# Substitutions in a nanobody against a cupin domain

The target was a cupin domain-containing protein from a Gemmatimonadota bacterium.

Target sequence: MDHPISTPQHLAKLVDYQDGSVVSRVLFRGPGGTITLFAFAEGQGLSEHTNPNDAVVQILDGEVSIRIAETIHHVEEGGVLHLPPSVPHALLEGAPFKMLLTLLKVPPRED

Starting nanobody, numbered sequentially like the target: EVQLVESGGGVVQPGGSLRLSCVASRIKLRIHEVAWYRQTPGNQRDWLATIAQSGGTDYADSVKGRFTVSRDNAKNTVYLQMNSLRPEDTALYYCRDEVWDYWGQGTLVTVSS

In silico complex, binder last:
Amino acid sequence: MDHPISTPQHLAKLVDYQDGSVVSRVLFRGPGGTITLFAFAEGQGLSEHTNPNDAVVQILDGEVSIRIAETIHHVEEGGVLHLPPSVPHALLEGAPFKMLLTLLKVPPRED
Amino acid sequence: EVQLVESGGGVVQPGGSLRLSCVASRIKLRIHEVAWYRQTPGNQRDWLATIAQSGGTDYADSVKGRFTVSRDNAKNTVYLQMNSLRPEDTALYYCRDEVWDYWGQGTLVTVSS
Repeated sequence: MDHPISTPQHLAKLVDYQDGSVVSRVLFRGPGGTITLFAFAEGQGLSEHTNPNDAVVQILDGEVSIRIAETIHHVEEGGVLHLPPSVPHALLEGAPFKMLLTLLKVPPRED
Repeated sequence: EVQLVESGGGVVQPGGSLRLSCVASRIKLRIHEVAWYRQTPGNQRDWLATIAQSGGTDYADSVKGRFTVSRDNAKNTVYLQMNSLRPEDTALYYCRDEVWDYWGQGTLVTVSS
């Protein structure tokens, strides 16, 4: 892409579903974290894993069940969910959905 | 647990070539943006190259034309092809998942005359 996103955009329209696949698009990357847009086609999910950073998921289209530790959270369009650091989580397979993932990093402080 | 593992490092003469591999476990690299970095003693990690989920690539000026990043989704692997190596390319090379900030342990490349 020859230019960054510098004008207002509709998030869900920036990514399209691809059958049998997950599409991702990094919207912003900096020292404080990343913002990534996803489109998960029907039957697509993300296997259980951990991450040392805070992550925030916002559902832009469709719906998804997200397991955090042993609890399953159903998140509908417009919903937001925090994925705590170092706690196992998974995005369960099911209906198609689009999400915005915000990963929050805190660089070491220098006094 | 998620692991990224680099391999393919070694000792090579100036002008030589190496191909590094980064393989992931427990996550699918096909849906991520992956980058290569390198680190020399006493310095911070320097960004070298990135491959986006779409397959688009970007490179630091210091390696353009010599290094090529690519991906093989069937093998869950990202590659760094390094050509025309110079002694200043000697470093510990890391791959990183830019979406989730996972890092590999690194593979050492030594270019000695």

All structures and binding effects described here were predicted by computation, not measured in a laboratory.

## 1. D101→E

For D101→E in the nanobody's CDR3, the predicted outcome was a loss of affinity. Glutamate kept the negative charge on a longer side chain. Neither this design nor the starting one had a reliable placement on the target, so no contact could explain the loss. The starting sequence remained the working design.

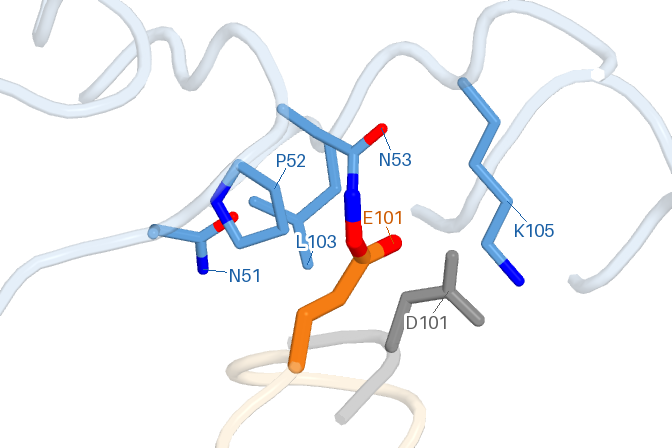
D101→E near the target's N51, N53 and K105, with the old side chain gray, the new one orange and target residues blue. Dashes in these pictures mark polar contacts in a single prediction; the text goes by what most predictions agree on, which may be fewer bonds.

## 2. Y102→W

Under Y102→W, also in CDR3, predicted binding was essentially unaffected. A larger aromatic ring replaced the phenol, but the binding mode stayed unresolved, and the substitution was not kept.

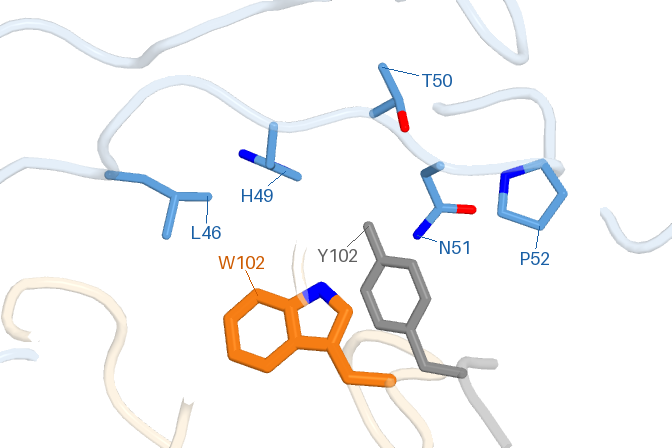
Y102→W with the target's H49, T50, N51 and P52.

## 3. W100→Y

After W100→Y in CDR3, the nanobody was expected to hold the target more loosely than the working design did. Tyrosine offered a smaller, more polar ring, though without a dependable model of the complex the cause was unclear. Tryptophan stayed.

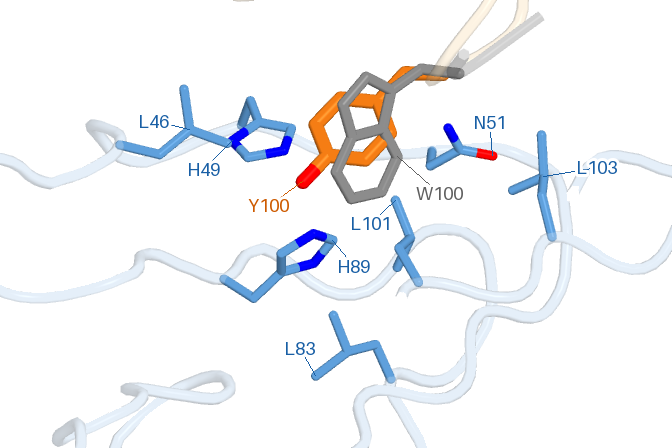
W100→Y with the target's L46, H49, H89 and L103.

## 4. R96→Y

Compared with the working design, R96→Y gave weaker predicted binding. It exchanged a positive charge at the base of CDR3 for a neutral ring. No trustworthy interface emerged to account for the result, and arginine was retained.

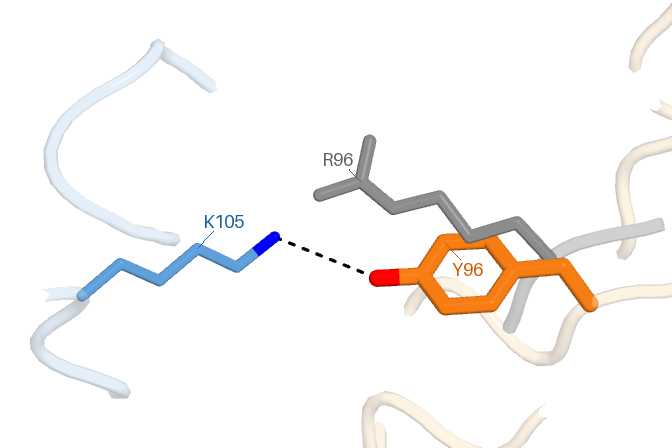
R96→Y with the target's K105.

## 5. W100→L

The computed outcome of W100→L was a loss of affinity. Leucine kept this CDR3 position hydrophobic while removing the aromatic ring and much of the bulk. The nanobody's placement remained uncertain, leaving the loss unexplained, and the working design stood.

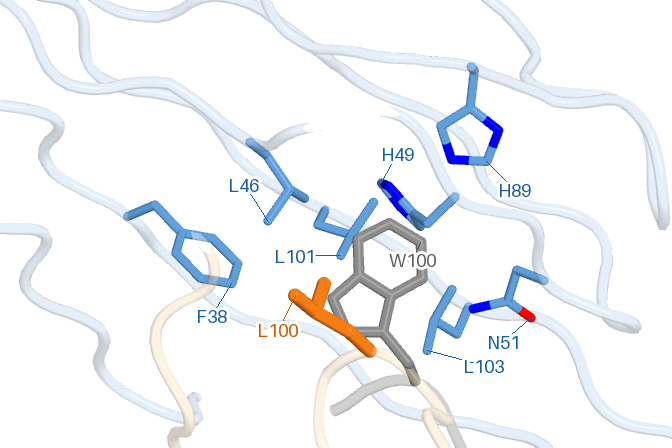
W100→L with the target's L46, H49, L101 and L103.

## 6. Y102→Q

With Y102→Q, modelled binding was worse. Glutamine could still form hydrogen bonds but lacked tyrosine's flat, rigid ring. Whether that mattered could not be judged without a settled complex. The substitution was dropped.

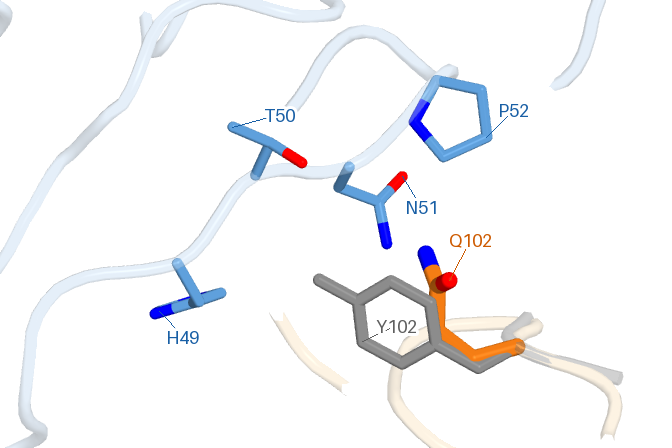
Y102→Q with the target's H49, T50, N51 and P52.

## 7. H32→F

After H32→F in CDR1, the nanobody was predicted to grip the target far more tightly than the working design did. A well-defined complex appeared, with the new F32 resting against the target's F38. Phenylalanine lacks histidine's polar nitrogens and is easier to bury against another nonpolar ring, so this pairing plausibly anchored the nanobody. This became the working design.

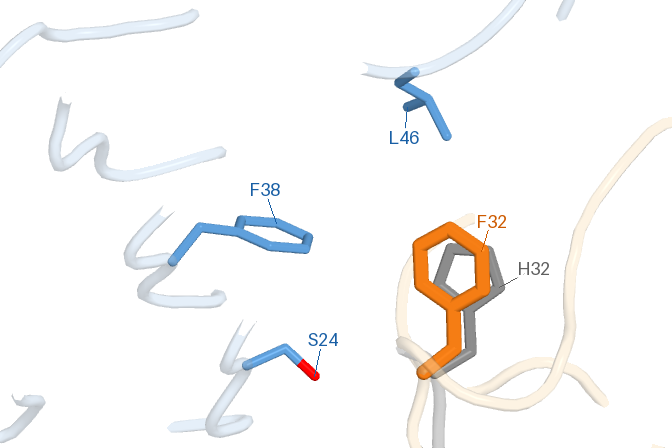
H32→F with the target's S24, F38 and L46.

## 8. F32→L, Q53→T and V99→M

Against the working design, the combination of F32→L in CDR1, Q53→T in CDR2 and V99→M in CDR3 was far weaker in predicted binding. The defined complex was lost.

Beforehand, F32 had leaned on the target's F38, while Q53 had hydrogen-bonded to the backbone of the target's V22 and touched V23. The nanobody's V99 had lain against the target's T36 and F38, with its backbone hydrogen-bonded to T34. Losing a ring, shortening a polar side chain or lengthening a hydrophobic one could each have disturbed this fit along the target's strands. None could be singled out, and all were discarded.

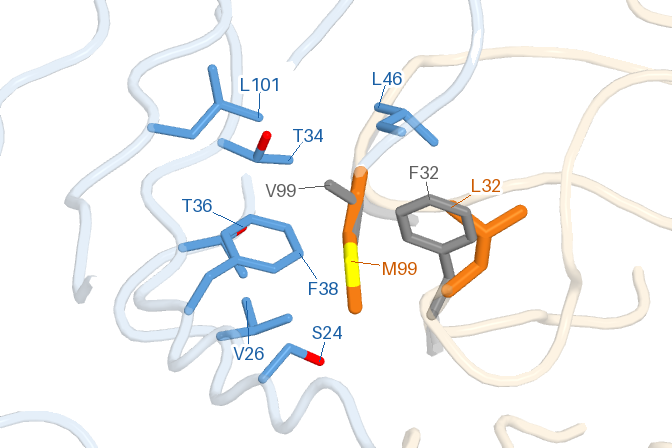
V99→M and F32→L with the target's T34, T36, F38 and L46.

## 9. E98→Q

For E98→Q in CDR3, the prediction was little or no change in affinity. E98 had formed a salt bridge with the target's R29, and the neutral glutamine simply rested against that arginine. The ion pair apparently contributed little overall, as often happens where water competes for both charges. The working design kept E98.

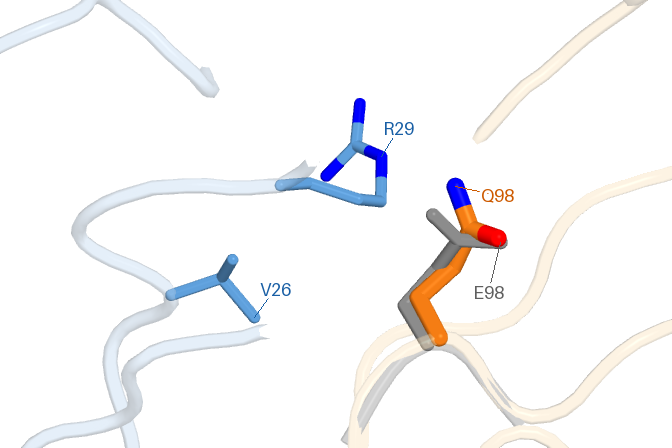
E98→Q with the target's V26 and R29.

## 10. Y102→F

Under Y102→F, predicted binding was far worse. Y102 had hydrogen-bonded to the backbone of the target's T50 and to N51, against which it also packed. With phenylalanine, the nanobody no longer had a reliable position. Because only the hydroxyl had been removed, its hydrogen bonding to this target loop was probably important in this complex. Tyrosine stayed.

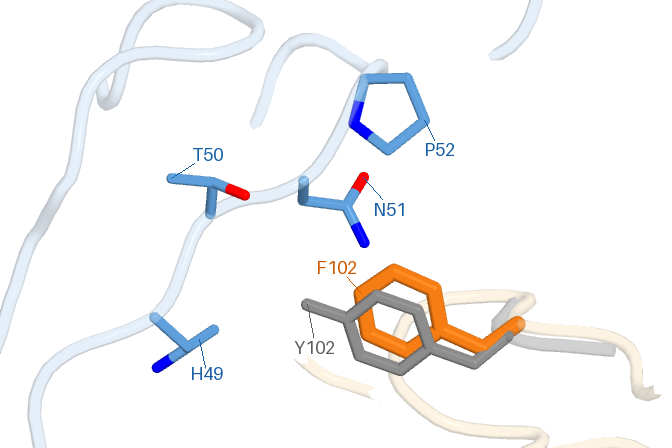
Y102→F, with the variant laid onto the earlier design's pose, beside the target's H49, T50, N51 and P52.

## 11. I31→S

After I31→S in CDR1, the modelled hold on the target was looser than the working design's. Like isoleucine, serine touched the target's V22 and kept a backbone hydrogen bond to S24. Elsewhere, the nanobody's W100 lost contact with the target's H89 and L103. A small polar side chain may have covered V22 less well, although the contacts did not establish the cause. The substitution was set aside.

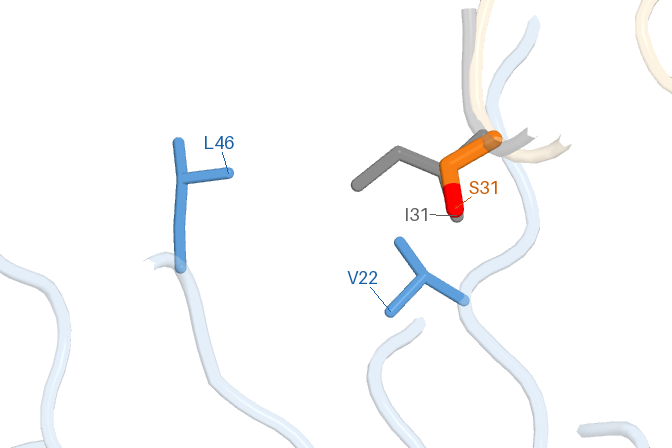
I31→S with the target's V22 and L46.

## 12. Y102→A

Relative to the working design, Y102→A was computed to bind far more weakly. Alanine removed both the ring that had lain against the target's N51 and the hydroxyl available to the T50–N51 loop. As with phenylalanine, no dependable complex remained, suggesting that this position needed a polar group held at sufficient reach. Y102 was retained.

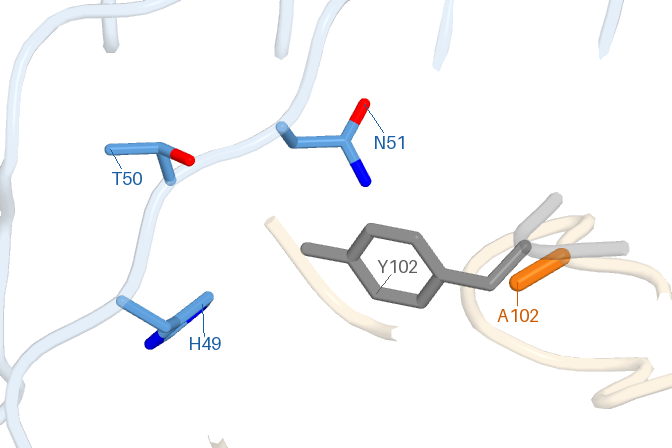
Y102→A with the target's H49, T50 and N51.

## 13. W100→L

For W100→L, now made with F32 present, the predicted outcome was a gain of affinity. Tryptophan had packed against the target's L46, H49, N51, H89, L101 and L103. Leucine gave up that packing but preserved the backbone hydrogen bond to N51, and the backbone of the nanobody's R26 gained a hydrogen bond to the target's S47.

The smaller side chain may have let CDR1 settle differently in the complex established with F32. The same substitution had been unfavorable in design 5, so its value evidently depended on the surrounding sequence. L100 entered the working design.

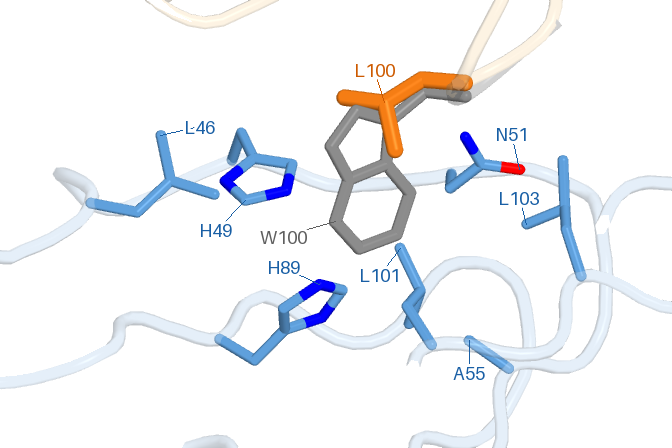
W100→L with the target's L46, H49, N51, H89, L101 and L103.

## 14. K28→P, A52→K and E98→Q

With K28→P in CDR1, A52→K in CDR2 and E98→Q in CDR3 together, predicted binding was far better. Neither K28 nor A52 had made a persistent contact. P28 now sat against the target's L46, while K52 only grazed the target's D2. Q98 stayed against the target's R29 without the former salt bridge.

Proline could have supplied nonpolar surface and stiffened CDR1, and E98→Q alone had been neutral in an earlier background. Even so, the gain could be assigned only to the group. All three were carried into the working design.

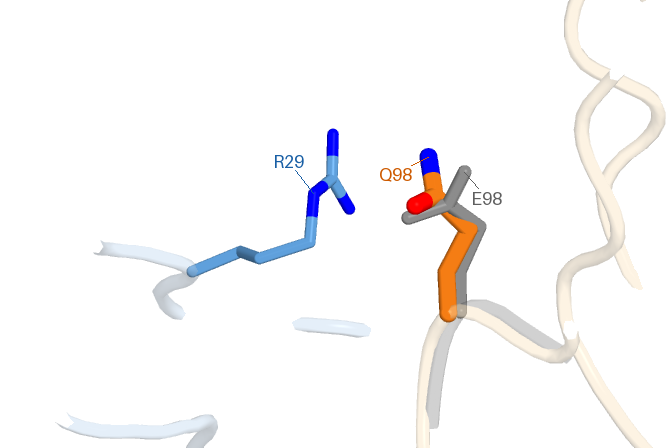
E98→Q with the target's R29.

## 15. I31→L

After I31→L, the nanobody was expected to bind less tightly than the working design. Leucine preserved both the packing on the target's V22 and the backbone hydrogen bond to S24, so the contacts did not explain the loss. Since serine had also fared worse, isoleucine's β-branched shape may have mattered in addition to its hydrophobicity. I31 stayed.

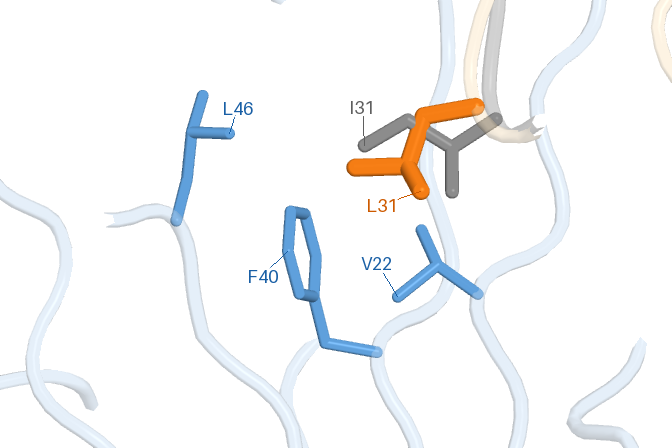
I31→L with the target's V22, F40 and L46.

## 16. D58→S, D101→N and Y102→H

Beside the working design, the combination of D58→S in CDR2 with D101→N and Y102→H in CDR3 was far weaker in predicted binding. Position 58 made no lasting contact in either form. N101 still touched the target's K105 but lost aspartate's salt bridge. The shorter H102 only brushed the target's T50 and N51, where tyrosine had formed hydrogen bonds. Either CDR3 change could have contributed, but their effects were not separated. None was kept.

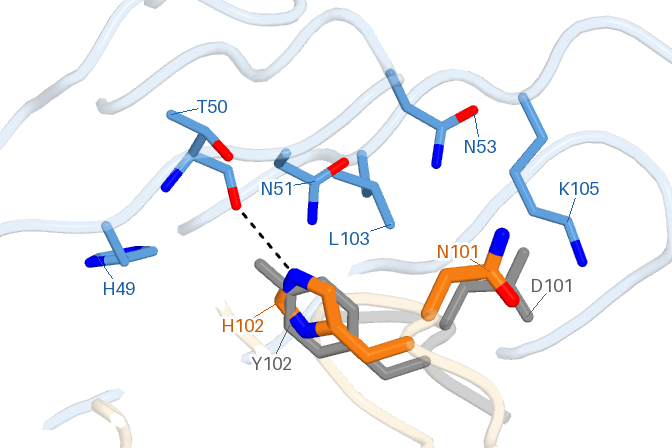
D101→N and Y102→H with the target's T50, N51, N53 and K105.

## What the target favored

Design 14 was the best overall, with far stronger predicted binding than the start and a confidently modelled interface. It carried K28→P, H32→F, A52→K, E98→Q and W100→L.

Final sequence: EVQLVESGGGVVQPGGSLRLSCVASRIPLRIFEVAWYRQTPGNQRDWLATIKQSGGTDYADSVKGRFTVSRDNAKNTVYLQMNSLRPEDTALYYCRDQVLDYWGQGTLVTVSS

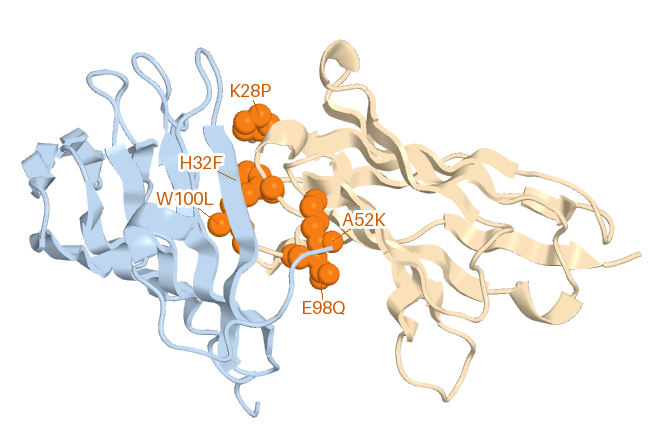
The final complex, with the target pale blue, the nanobody pale orange and side chains that differ from the start shown as orange spheres.

The predictions favored nonpolar side chains over the target's V22, F38 and L46. The clearest case was phenylalanine at nanobody position 32, joined by isoleucine at 31. The nanobody's P28 and V99 added to this surface, though neither was tested alone. Leucine was preferred to tryptophan at 100, but only in the background containing F32.

Polar contacts complemented that packing. The nanobody's Y102 bonded to the target's T50–N51 loop, Q53 reached the backbone of the target's V22 and S24, and D101 paired with the target's K105. Backbone hydrogen bonds from nanobody positions 26, 31, 99 and 100 completed the fit. Position 98 needed no charge to sit against the target's R29, which formed a salt bridge with the nanobody's E33 in the final model. The nanobody's R96 lay near the like charges of the target's R29 and K105, but its only replacement, tyrosine, had fared worse before any complex was defined.

The predictions argued against removing the hydroxyl at 102, exchanging I31 for serine or even leucine, and returning to histidine at 32. They favored a precise fit of nonpolar shapes and well-placed hydrogen bonds over sheer side-chain bulk.